Supplementary Note: Stepwise edits to an antibody Fv modelled against a DUF4326 domain-containing protein

Target, a DUF4326 domain-containing protein from a marine sediment metagenome (possibly one domain of a longer protein): MEKVVNIGIVNGIRPYYDIYIGRGLYYPNARFSQSKWHNPFRVKKFGLKKALELYEKHIRNNVRLWNALHELKNKVLGCWCKPEPCHGDILIKLLKEKSEN

Starting antibody Fv, heavy-chain and light-chain variable domains: VH: EVQLVESGGGLVQPGGSLRLSCAASGYTSKIIGSNWVRQAPGKGLEWVGWIDTKTGEPTYAADFKRRFTFSLDTSKSTAYLQMNSLRAEDTAVYYCAKSFRDPEYGNNALDVWGQGTLVTVSS VL: DIQMTQSPSSLSASVGDRVTITCSASQDINENLNWYQQKPGKAPKVLIYFADDLESGVPSRFSGSGSGTDFTLTISSLQPEDFATYYCQQNLGFPKTFGQGTKVEIK

Backbone model:
């Protein structure tokens, strides 16, 4: 079952994840290359609702990303967002939609 | 709206210690990082480091790692910078600056700044 | 560490001029570049983040562009309140290094 987790260190340990879905970010002891699943629509710029709305359209309108959604099946998606709603939730929604058709 | 007030600056002798405070007020639940930036007289901005407000994990620029320590008191919405073994080149205005969460990007800009507190290290 | 190099270090301009400031990163930082404005005796404030996103309340005469290693801050028609020092900062990695600054002075 796919889910989104916050990968910030907790008690000295980074939570387990399969696929990073955020933008590029380098820490001294960790490197997160920019994911093709990153959200190009900043929550700070658009607000949460609008950013997620634009992100959904972005995934639907990009043939390569739409066709790659199956890669997320049964994966733990790593992000910085939880417990807040984020673009990872959109990915899970769209994966379920695609699987039902 | 978030407001920041630094305090604890002053005159200190070389080899001395000083603790700076950064008190945040307003809607602080969106803050994800407390940064320290300094500016020597007539010079540019220098990032000293930050502390993740959710985990308490500090990250320092290399030049400060041995002498400076960050900490948090989340009950008071206050970040601290402990400076030890101070030298003349540490003379600067010290700013605190807070980063707000961007759920997709982890950390963000230095979104809100305090007015700064002057540290003078002089024999 | 990612080094940030600003150019020019200073410039003189008249009200109404178009002003362009550049910033180069020592490695690819995607769009992870912020611009700050600092007036004398004041704390810096953010103008632009992620290369081209204007902060709320920043006048539209300010714009940012660039990706990868080369970035530009443009003021389309300089106003009296724009005489300040401008800093770029990379936000990809730690330490979050600043450029050396560009002082914009009245001619």
């Amino acid at each position: 079952m796919e889910k989104v987790v916050n990968i910030g260190i907790v008690n000295g340990i980074r939570p387990y994840y399969d696929i990073y879905i955020g933008r590029g970010l380098y820490y001294p002891n960790a490197r997160f290359s920019q994911s093709k699943w990153h959200n190009p629509f900043r929550v700070k710029k658009f607000g949460l609702k609008k950013a997620l709305e634009l992100y959904e359209k972005h995934i639907r309108n990009n043939v390569r990303l739409w066709n790659a959604l199956h890669e997320l099946k049964n994966k733990v998606l790593g992000c910085w967002c939880k417990p807040e709603p984020c673009h990872g939730d959109i990915l899970i929604k769209l994966l379920k939609e695609k699987s039902e058709n | 709206e978030v407001q920041l007030v630094e305090s604890g600056g002053g005159l200190v002798q070389p080899g001395g210690s000083l603790r700076l405070s950064c008190a945040a007020s307003g809607y602080t639940s969106k803050i994800i990082g407390s940064n320290w930036v300094r500016q020597a007289p007539g010079k540019g901005l220098e990032w000293v480091g930050w502390i993740d407000t959710k985990t308490g994990e500090p990250t320092y620029a290399a030049d400060f790692k041995r002498r400076f320590t960050f900490s948090l008191d989340t009950s008071k919405s206050t970040a601290y910078l402990q400076m030890n073994s101070l030298r003349a080149e540490d003379t600067a205005v010290y700013y605190c600056a807070k980063s707000f969460r961007d759920p997709e990007y982890g950390n963000n800009a230095l979104d809100v700044w305090g007015q700064g507190t002057l540290v003078t290290v002089s024999s | 560490d990612i080094q940030m190099t600003q150019s020019p270090s200073s410039l003189s301009a008249s009200v109404g001029d178009r002003v362009t400031i550049t910033c180069s990163a020592s490695q690819d930082i995607n769009e992870n570049l912020n611009w700050y404005q600092q007036k004398p005796g004041k704390a810096p404030k953010v103008l632009i983040y992620f290369a081209d996103d204007l902060e709320s309340g920043v006048p539209s005469r300010f714009s940012g562009s660039g990706s990868g290693t080369d970035f530009t801050l443009t003021i389309s028609s300089l106003q009296p309140e724009d005489f300040a020092t401008y800093y770029c900062q990379q936000n990809l990695g730690f330490p979050k290094t600043f450029g050396q600054g560009t002082k914009v002075e009245i001619k």

Structures and outcomes alike are computed: no measured affinity supports any statement about binding below. Residues are numbered sequentially along each chain, not by an antibody scheme.

The modelled site centres on a target strand, Leu25 to Tyr27, and the loops around it. It combines apolar and aromatic surface with a strongly basic patch formed by Arg23, Arg42, Lys44 and Lys45. In the starting design, heavy-chain CDR-H3 supplies two salt bridges, Asp102 to target Arg42 and Asp111 to target Lys44, while heavy-chain Pro103 packs against target Val43 and Cys81. On the light chain, Tyr49 and Phe50 lie against the basic patch, Asp53 pairs with target Arg42 and Lys45, and Leu92 and Phe94 cover the strand, each with a backbone-to-backbone hydrogen bond to target Tyr26. Each design below is compared with the parent sequence, meaning the best design reached by that point.

1. The first design carries the heavy-chain edit F100G, in CDR-H3. Phe100 makes no steady contact with the target in the parent sequence. Computed binding goes down, and the edit is not kept. The model does not place Gly100 reliably against the target, so the contacts cannot explain the loss. Glycine removes a large aromatic side chain and makes the backbone more flexible, which may disturb the loop.

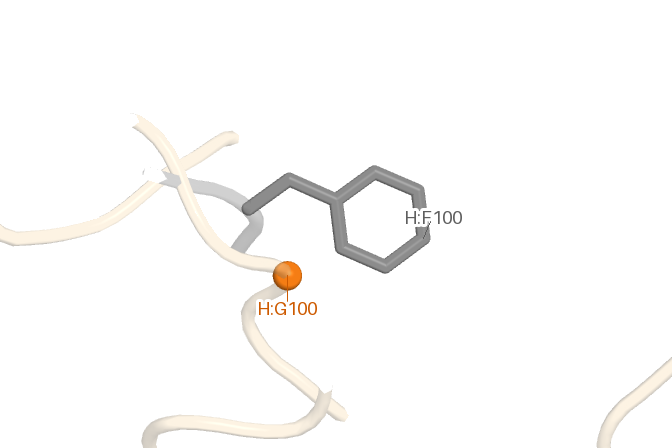
Close-up of heavy-chain F100G, with the old side chain in gray and the new residue in orange; no target residue, which would be blue, is close enough to be drawn. These views use one predicted model apiece and draw its polar contacts as dashes; the text follows the consensus of the predictions, so the two can differ.

2. The heavy-chain edit Y105N also falls in CDR-H3, where Tyr105 rests against target Arg23. The design scores level with the parent sequence, which stays as it was. Asn105 still packs on Arg23. Keeping that contact with a smaller polar side chain probably accounts for the unchanged prediction.

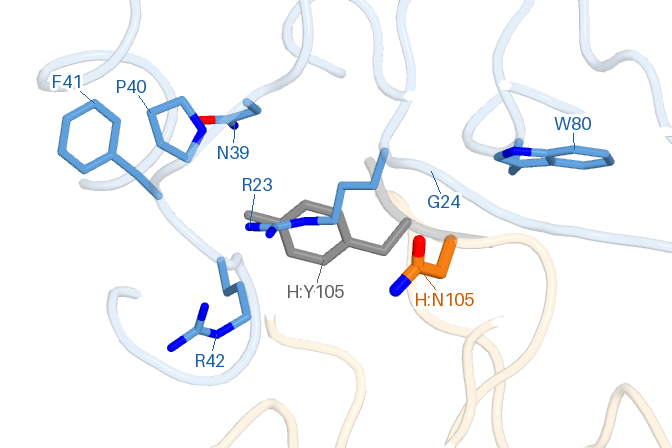
Close-up of heavy-chain Y105N, with target residues Arg23, Gly24, Asn39, Pro40, Phe41, Arg42 and Trp80.

3. Two heavy-chain edits in CDR-H3 come together, E104D + D111E. Glu104 hydrogen-bonds to target Asn39 and packs on Asn39 and His87; Asp111 forms a salt bridge with target Lys44. The design scores above the parent sequence, and both edits are carried forward. Asp104 now packs on target Val43 instead, Glu111 keeps the salt bridge with Lys44, and light-chain Glu31 gains a hydrogen bond to target Gln34. Both edits preserve negative charge beside a basic surface, which plausibly suits the site, but the gain cannot be assigned to either one.

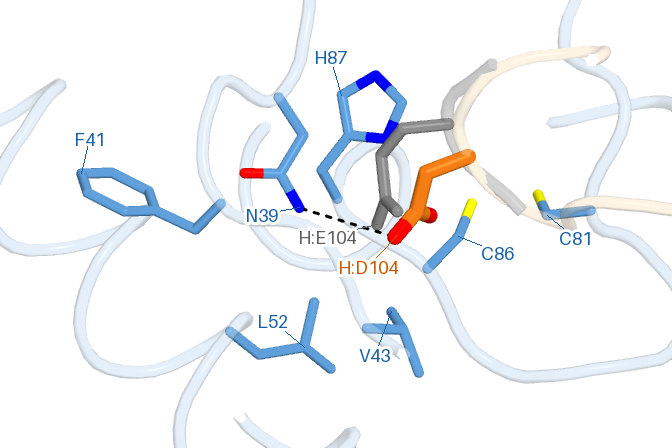
Close-up of heavy-chain E104D, with target residues Asn39, Phe41, Val43, Leu52, Cys81, Cys86 and His87.

4. The light-chain edit F50L is in CDR-L2. Phe50 packs on target Arg23 and Arg42. The result is a predicted gain, and Leu50 joins the parent sequence. The new side chain touches the same two arginines, while heavy-chain Pro103 loses its packing on target Cys81. These contacts do not explain the improvement; they show only that a smaller apolar side chain can cover the same surface.

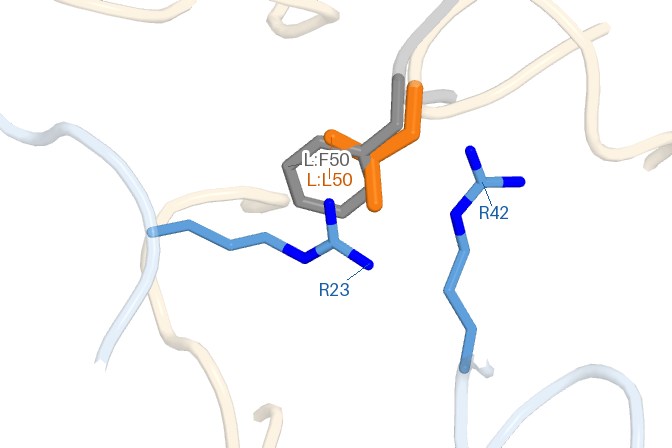
Close-up of light-chain F50L, with target residues Arg23 and Arg42.

5. The next design pairs two light-chain edits, D52Q + L92W. Asp52, in CDR-L2, has no steady target contact. Leu92, in CDR-L3, packs on target Gly24 and Tyr26 and shares a backbone-to-backbone hydrogen bond with Tyr26. Computed binding goes down by a large margin, and neither edit is kept. The model gives no dependable placement for either new residue. Tryptophan's bulk may be hard to fit where leucine lies against the strand, but the two edits were not tested apart.

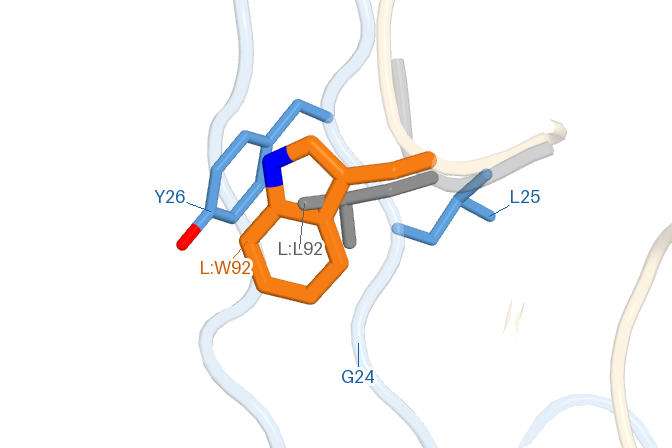
Close-up of light-chain L92W, laid onto the earlier design's pose, with target residues Gly24, Leu25 and Tyr26.

6. The light-chain edit N30Y changes CDR-L1, where Asn30 packs on target Gln34. The design scores above the parent sequence and replaces it. Tyr30 packs on target Gly24 as well as Gln34 and hydrogen-bonds to Tyr26. Elsewhere, heavy-chain Asp104 gains a hydrogen bond to the backbone of target Val43, and heavy-chain Thr59 loses its packing on Pro28. The likely benefit is a larger aromatic surface that still carries a polar hydroxyl.

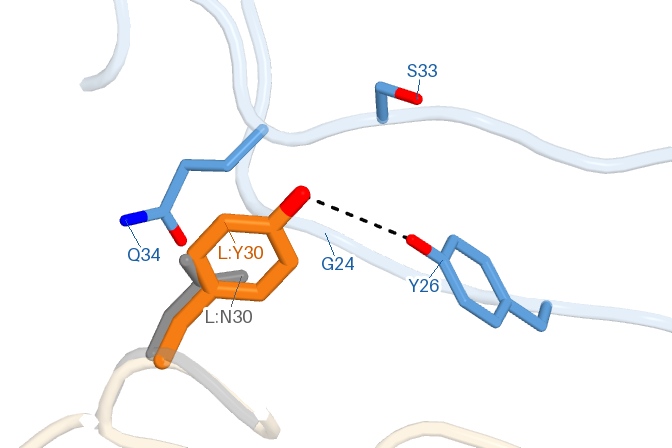
Close-up of light-chain N30Y, with target residues Gly24, Tyr26, Ser33 and Gln34.

7. The same light-chain position is changed again, by Y30R. Tyr30 is now the residue that packs on target Gly24 and Gln34 and hydrogen-bonds to Tyr26. A large predicted loss follows, and Tyr30 stays. Arg30 has no reliably modelled position at the interface. Arginine is long enough to reach the target, but it replaces the aromatic ring with a flexible, charged chain, a plausible reason for the drop.

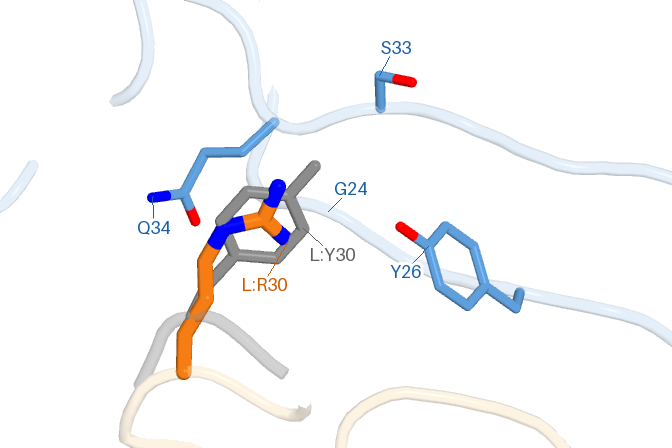
Close-up of light-chain Y30R, with target residues Gly24, Tyr26, Ser33 and Gln34.

8. Also in CDR-L1 is the light-chain edit N32T. Asn32 makes only marginal contact with target Gly24 and Gln34. The design scores far below the parent sequence and is dropped. Thr32 has no steady contact. Heavy-chain Tyr105 gains a hydrogen bond to target Arg23 and light-chain Asp52 a salt bridge with Arg42, yet three light-chain contacts disappear: Glu31 to Gln34, Tyr49 to Arg42 and Leu50 to Arg23. Losing asparagine's amide may unsettle this part of the light chain, since the direct contacts at position 32 are too slight to explain so large a fall.

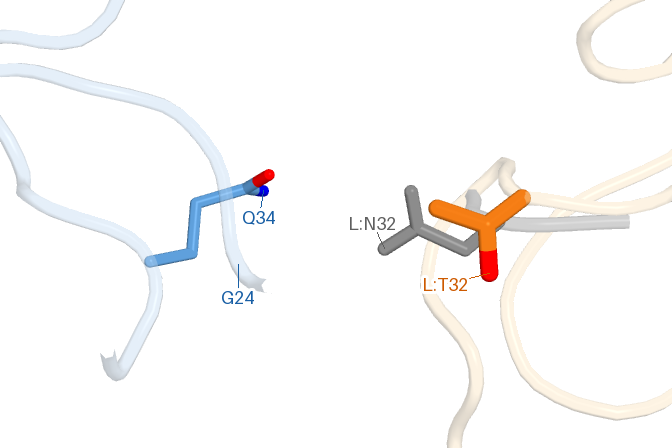
Close-up of light-chain N32T, with target residues Gly24 and Gln34.

9. The light-chain edit Y49R is in the framework, just before CDR-L2. Tyr49 packs on target Arg42. Computed binding goes down, and the parent sequence is unchanged. Arg49 sits near target Lys44, so repulsion between two positive charges is the likely cause.

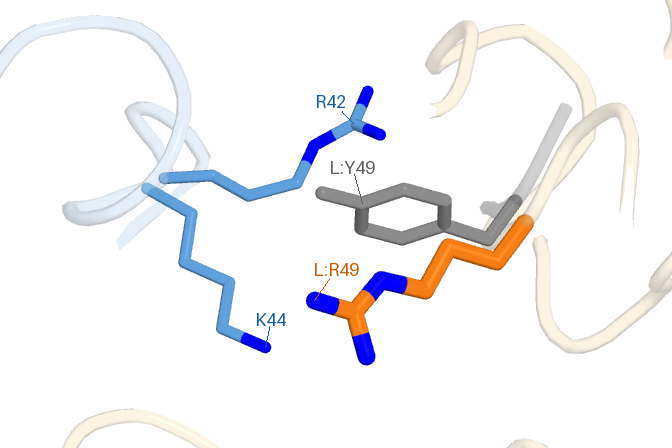
Close-up of light-chain Y49R, with target residues Arg42 and Lys44.

10. In CDR-L3, the light-chain edit is F94L. Phe94 packs on target Tyr27 and Pro28. This design scores far below the parent sequence, so Phe94 remains. Leu94 still packs on both residues and has a backbone-to-backbone hydrogen bond with target Tyr26. What disappears lies elsewhere: the hydrogen bond from heavy-chain Asp104 to the backbone of Val43, and the packing of light-chain Tyr30 on Gly24. The smaller, non-aromatic side chain probably covers Tyr27 and Pro28 less well, though the contacts only partly account for the size of the loss.

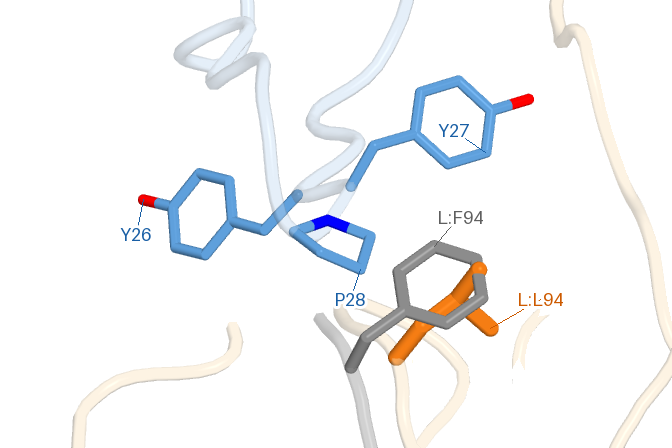
Close-up of light-chain F94L, with target residues Tyr26, Tyr27 and Pro28.

11. Light-chain position 32 returns with N32W. Asn32 still only grazes target Gly24 and Gln34. The prediction is again a large loss, and Asn32 is retained. Trp32 cannot be placed with confidence. Its bulk is a plausible problem at a position where asparagine is small and polar.

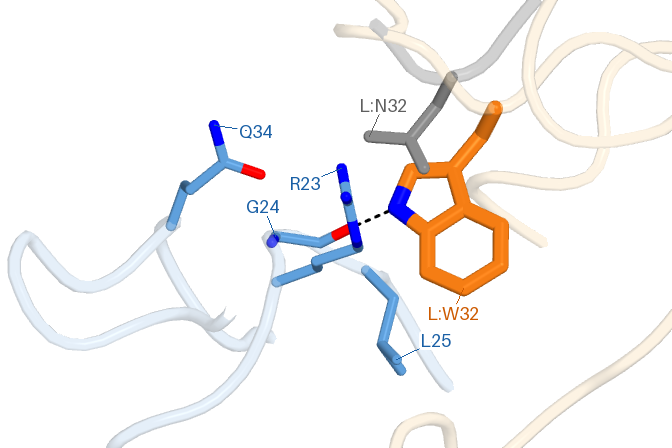
Close-up of light-chain N32W, with target residues Arg23, Gly24, Leu25 and Gln34.

12. The heavy-chain edit N107I lies in CDR-H3, where Asn107 has slight contact with target Leu25. Computed binding goes up, and Ile107 enters the parent sequence. It packs on both Leu25 and Tyr27, although heavy-chain Asp104 loses its hydrogen bond to the backbone of Val43. Replacing a polar amide with a branched apolar side chain likely suits this apolar part of the strand.

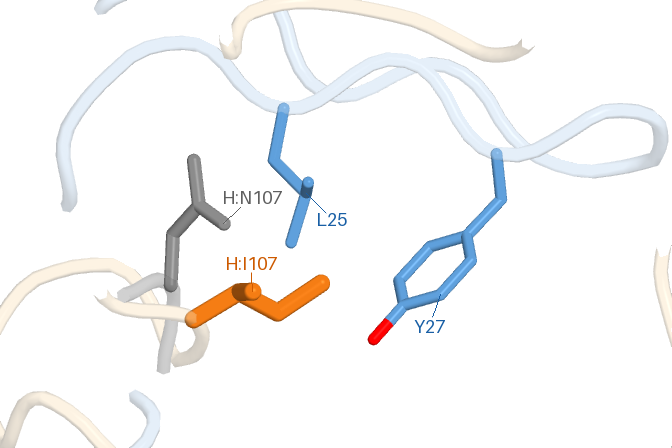
Close-up of heavy-chain N107I, with target residues Leu25 and Tyr27.

13. One edit on each chain is combined here: heavy-chain R101E + light-chain Y30N. Arg101, in CDR-H3, has little contact with target Trp80; Tyr30 packs on target Gly24 and Gln34 and hydrogen-bonds to Tyr26. The design scores far below the parent sequence, and both edits are discarded. Glu101 has no steady contact and Asn30 only brushes Gln34, while heavy-chain Tyr105 gains a hydrogen bond to the backbone of Asn39. Loss of the Tyr30 contacts probably contributes, in keeping with the earlier gain from N30Y alone, but the share due to R101E is unknown.

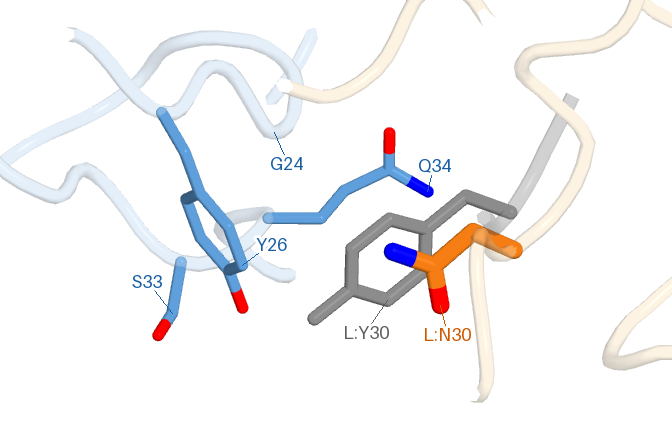
Close-up of light-chain Y30N, with target residues Gly24, Tyr26, Ser33 and Gln34.

14. The framework position beside CDR-L2 is edited again, as light-chain Y49E. Tyr49 packs on target Arg42 and hydrogen-bonds to Lys44. The outcome is a predicted gain, and Glu49 is carried forward. It still packs on Arg42 and now forms salt bridges with both Arg42 and Lys44. Heavy-chain Arg101 gains a hydrogen bond to Tyr27, and heavy-chain Asp104 gains one to Asn39 along with packing on Arg42. Heavy-chain Tyr105 leaves Arg23, and light-chain Asp53 loses its salt bridge with Lys45. Opposite charge is the likely advantage, consistent with the loss seen for arginine here.

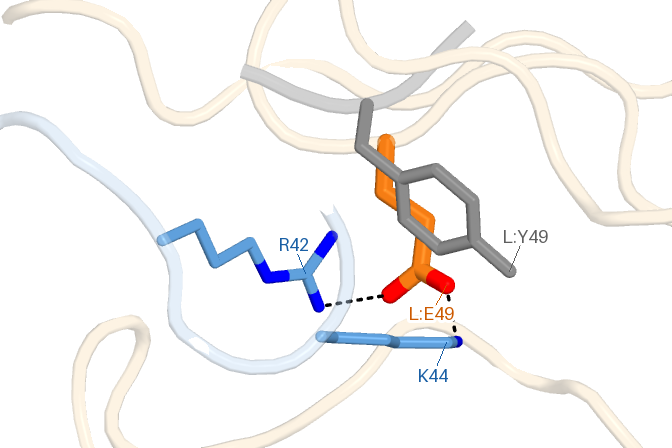
Close-up of light-chain Y49E, with target residues Arg42 and Lys44.

15. The light-chain edit G93L is in CDR-L3, where Gly93 barely meets target Tyr26. Computed binding goes down sharply, and Gly93 stays. Leu93 does pack on Tyr26, but heavy-chain Asp104 loses its hydrogen bond to Asn39 and light-chain Tyr30 its packing on Gly24. A bulky side chain in place of glycine may force the neighbouring contacts to shift.

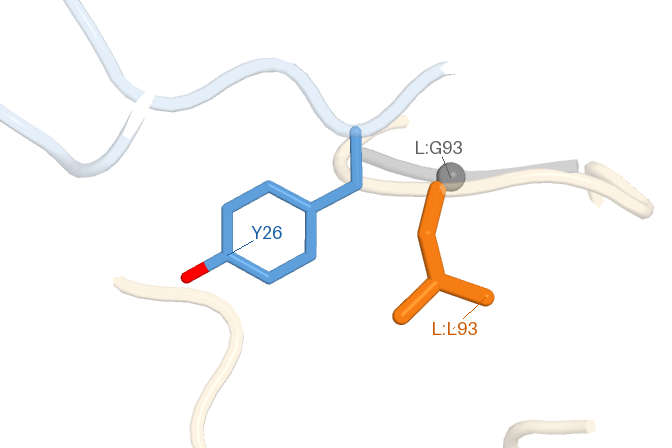
Close-up of light-chain G93L, with target residue Tyr26.

The best design overall is the one completed by Y49E. It carries heavy-chain E104D + N107I + D111E and light-chain N30Y + Y49E + F50L, and its computed binding is far above that of the starting design.

Final antibody Fv, heavy-chain and light-chain variable domains: VH: EVQLVESGGGLVQPGGSLRLSCAASGYTSKIIGSNWVRQAPGKGLEWVGWIDTKTGEPTYAADFKRRFTFSLDTSKSTAYLQMNSLRAEDTAVYYCAKSFRDPDYGINALEVWGQGTLVTVSS VL: DIQMTQSPSSLSASVGDRVTITCSASQDIYENLNWYQQKPGKAPKVLIELADDLESGVPSRFSGSGSGTDFTLTISSLQPEDFATYYCQQNLGFPKTFGQGTKVEIK

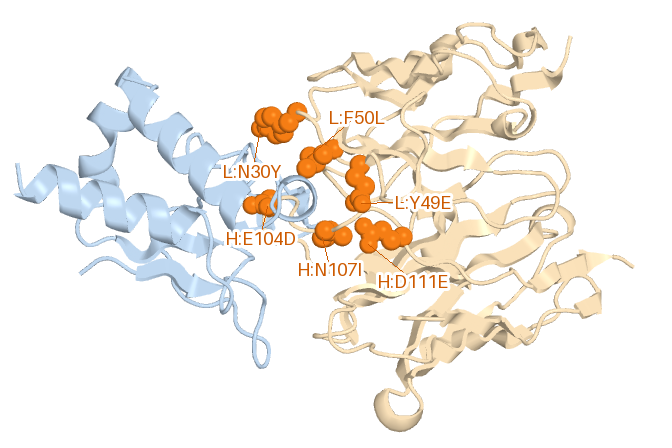
The whole final complex, with the target in pale blue, the binder in pale orange, and the side chains that differ from the start as orange spheres.

What this target wants from a binder, as far as the predictions favor one answer, is negative charge over its basic patch and well-fitted apolar and aromatic surface over its strand. In the final model, heavy-chain Asp102 and light-chain Asp53 pair with target Arg42, heavy-chain Glu111 and light-chain Glu55 pair with Lys44, and light-chain Glu49 reaches both. Position 49 gives the clearest charge lesson: glutamate is favored over tyrosine, and arginine is disfavored. Heavy-chain Asp104 and Glu111 arrived together, so their separate value is unresolved.

Along the strand, heavy-chain position 107 favors isoleucine over asparagine, against target Leu25 and Tyr27. Light-chain position 30 favors tyrosine over asparagine, and arginine fares badly there. Phenylalanine is preferred to leucine at light-chain position 94, but leucine to phenylalanine at position 50, so larger is not always better. Light-chain Leu92 is worth keeping, with the caution that tryptophan was tried only alongside D52Q.

Some positions matter despite touching the target little. The predictions favor keeping light-chain Asn32 and Gly93 and heavy-chain Phe100 over the replacements tried. Heavy-chain position 105 looks more permissive, since asparagine matched tyrosine in the starting design. The main things to avoid are positive charge near Lys44, bulk at light-chain positions 32 and 93, and any assumption that an added contact must improve predicted binding.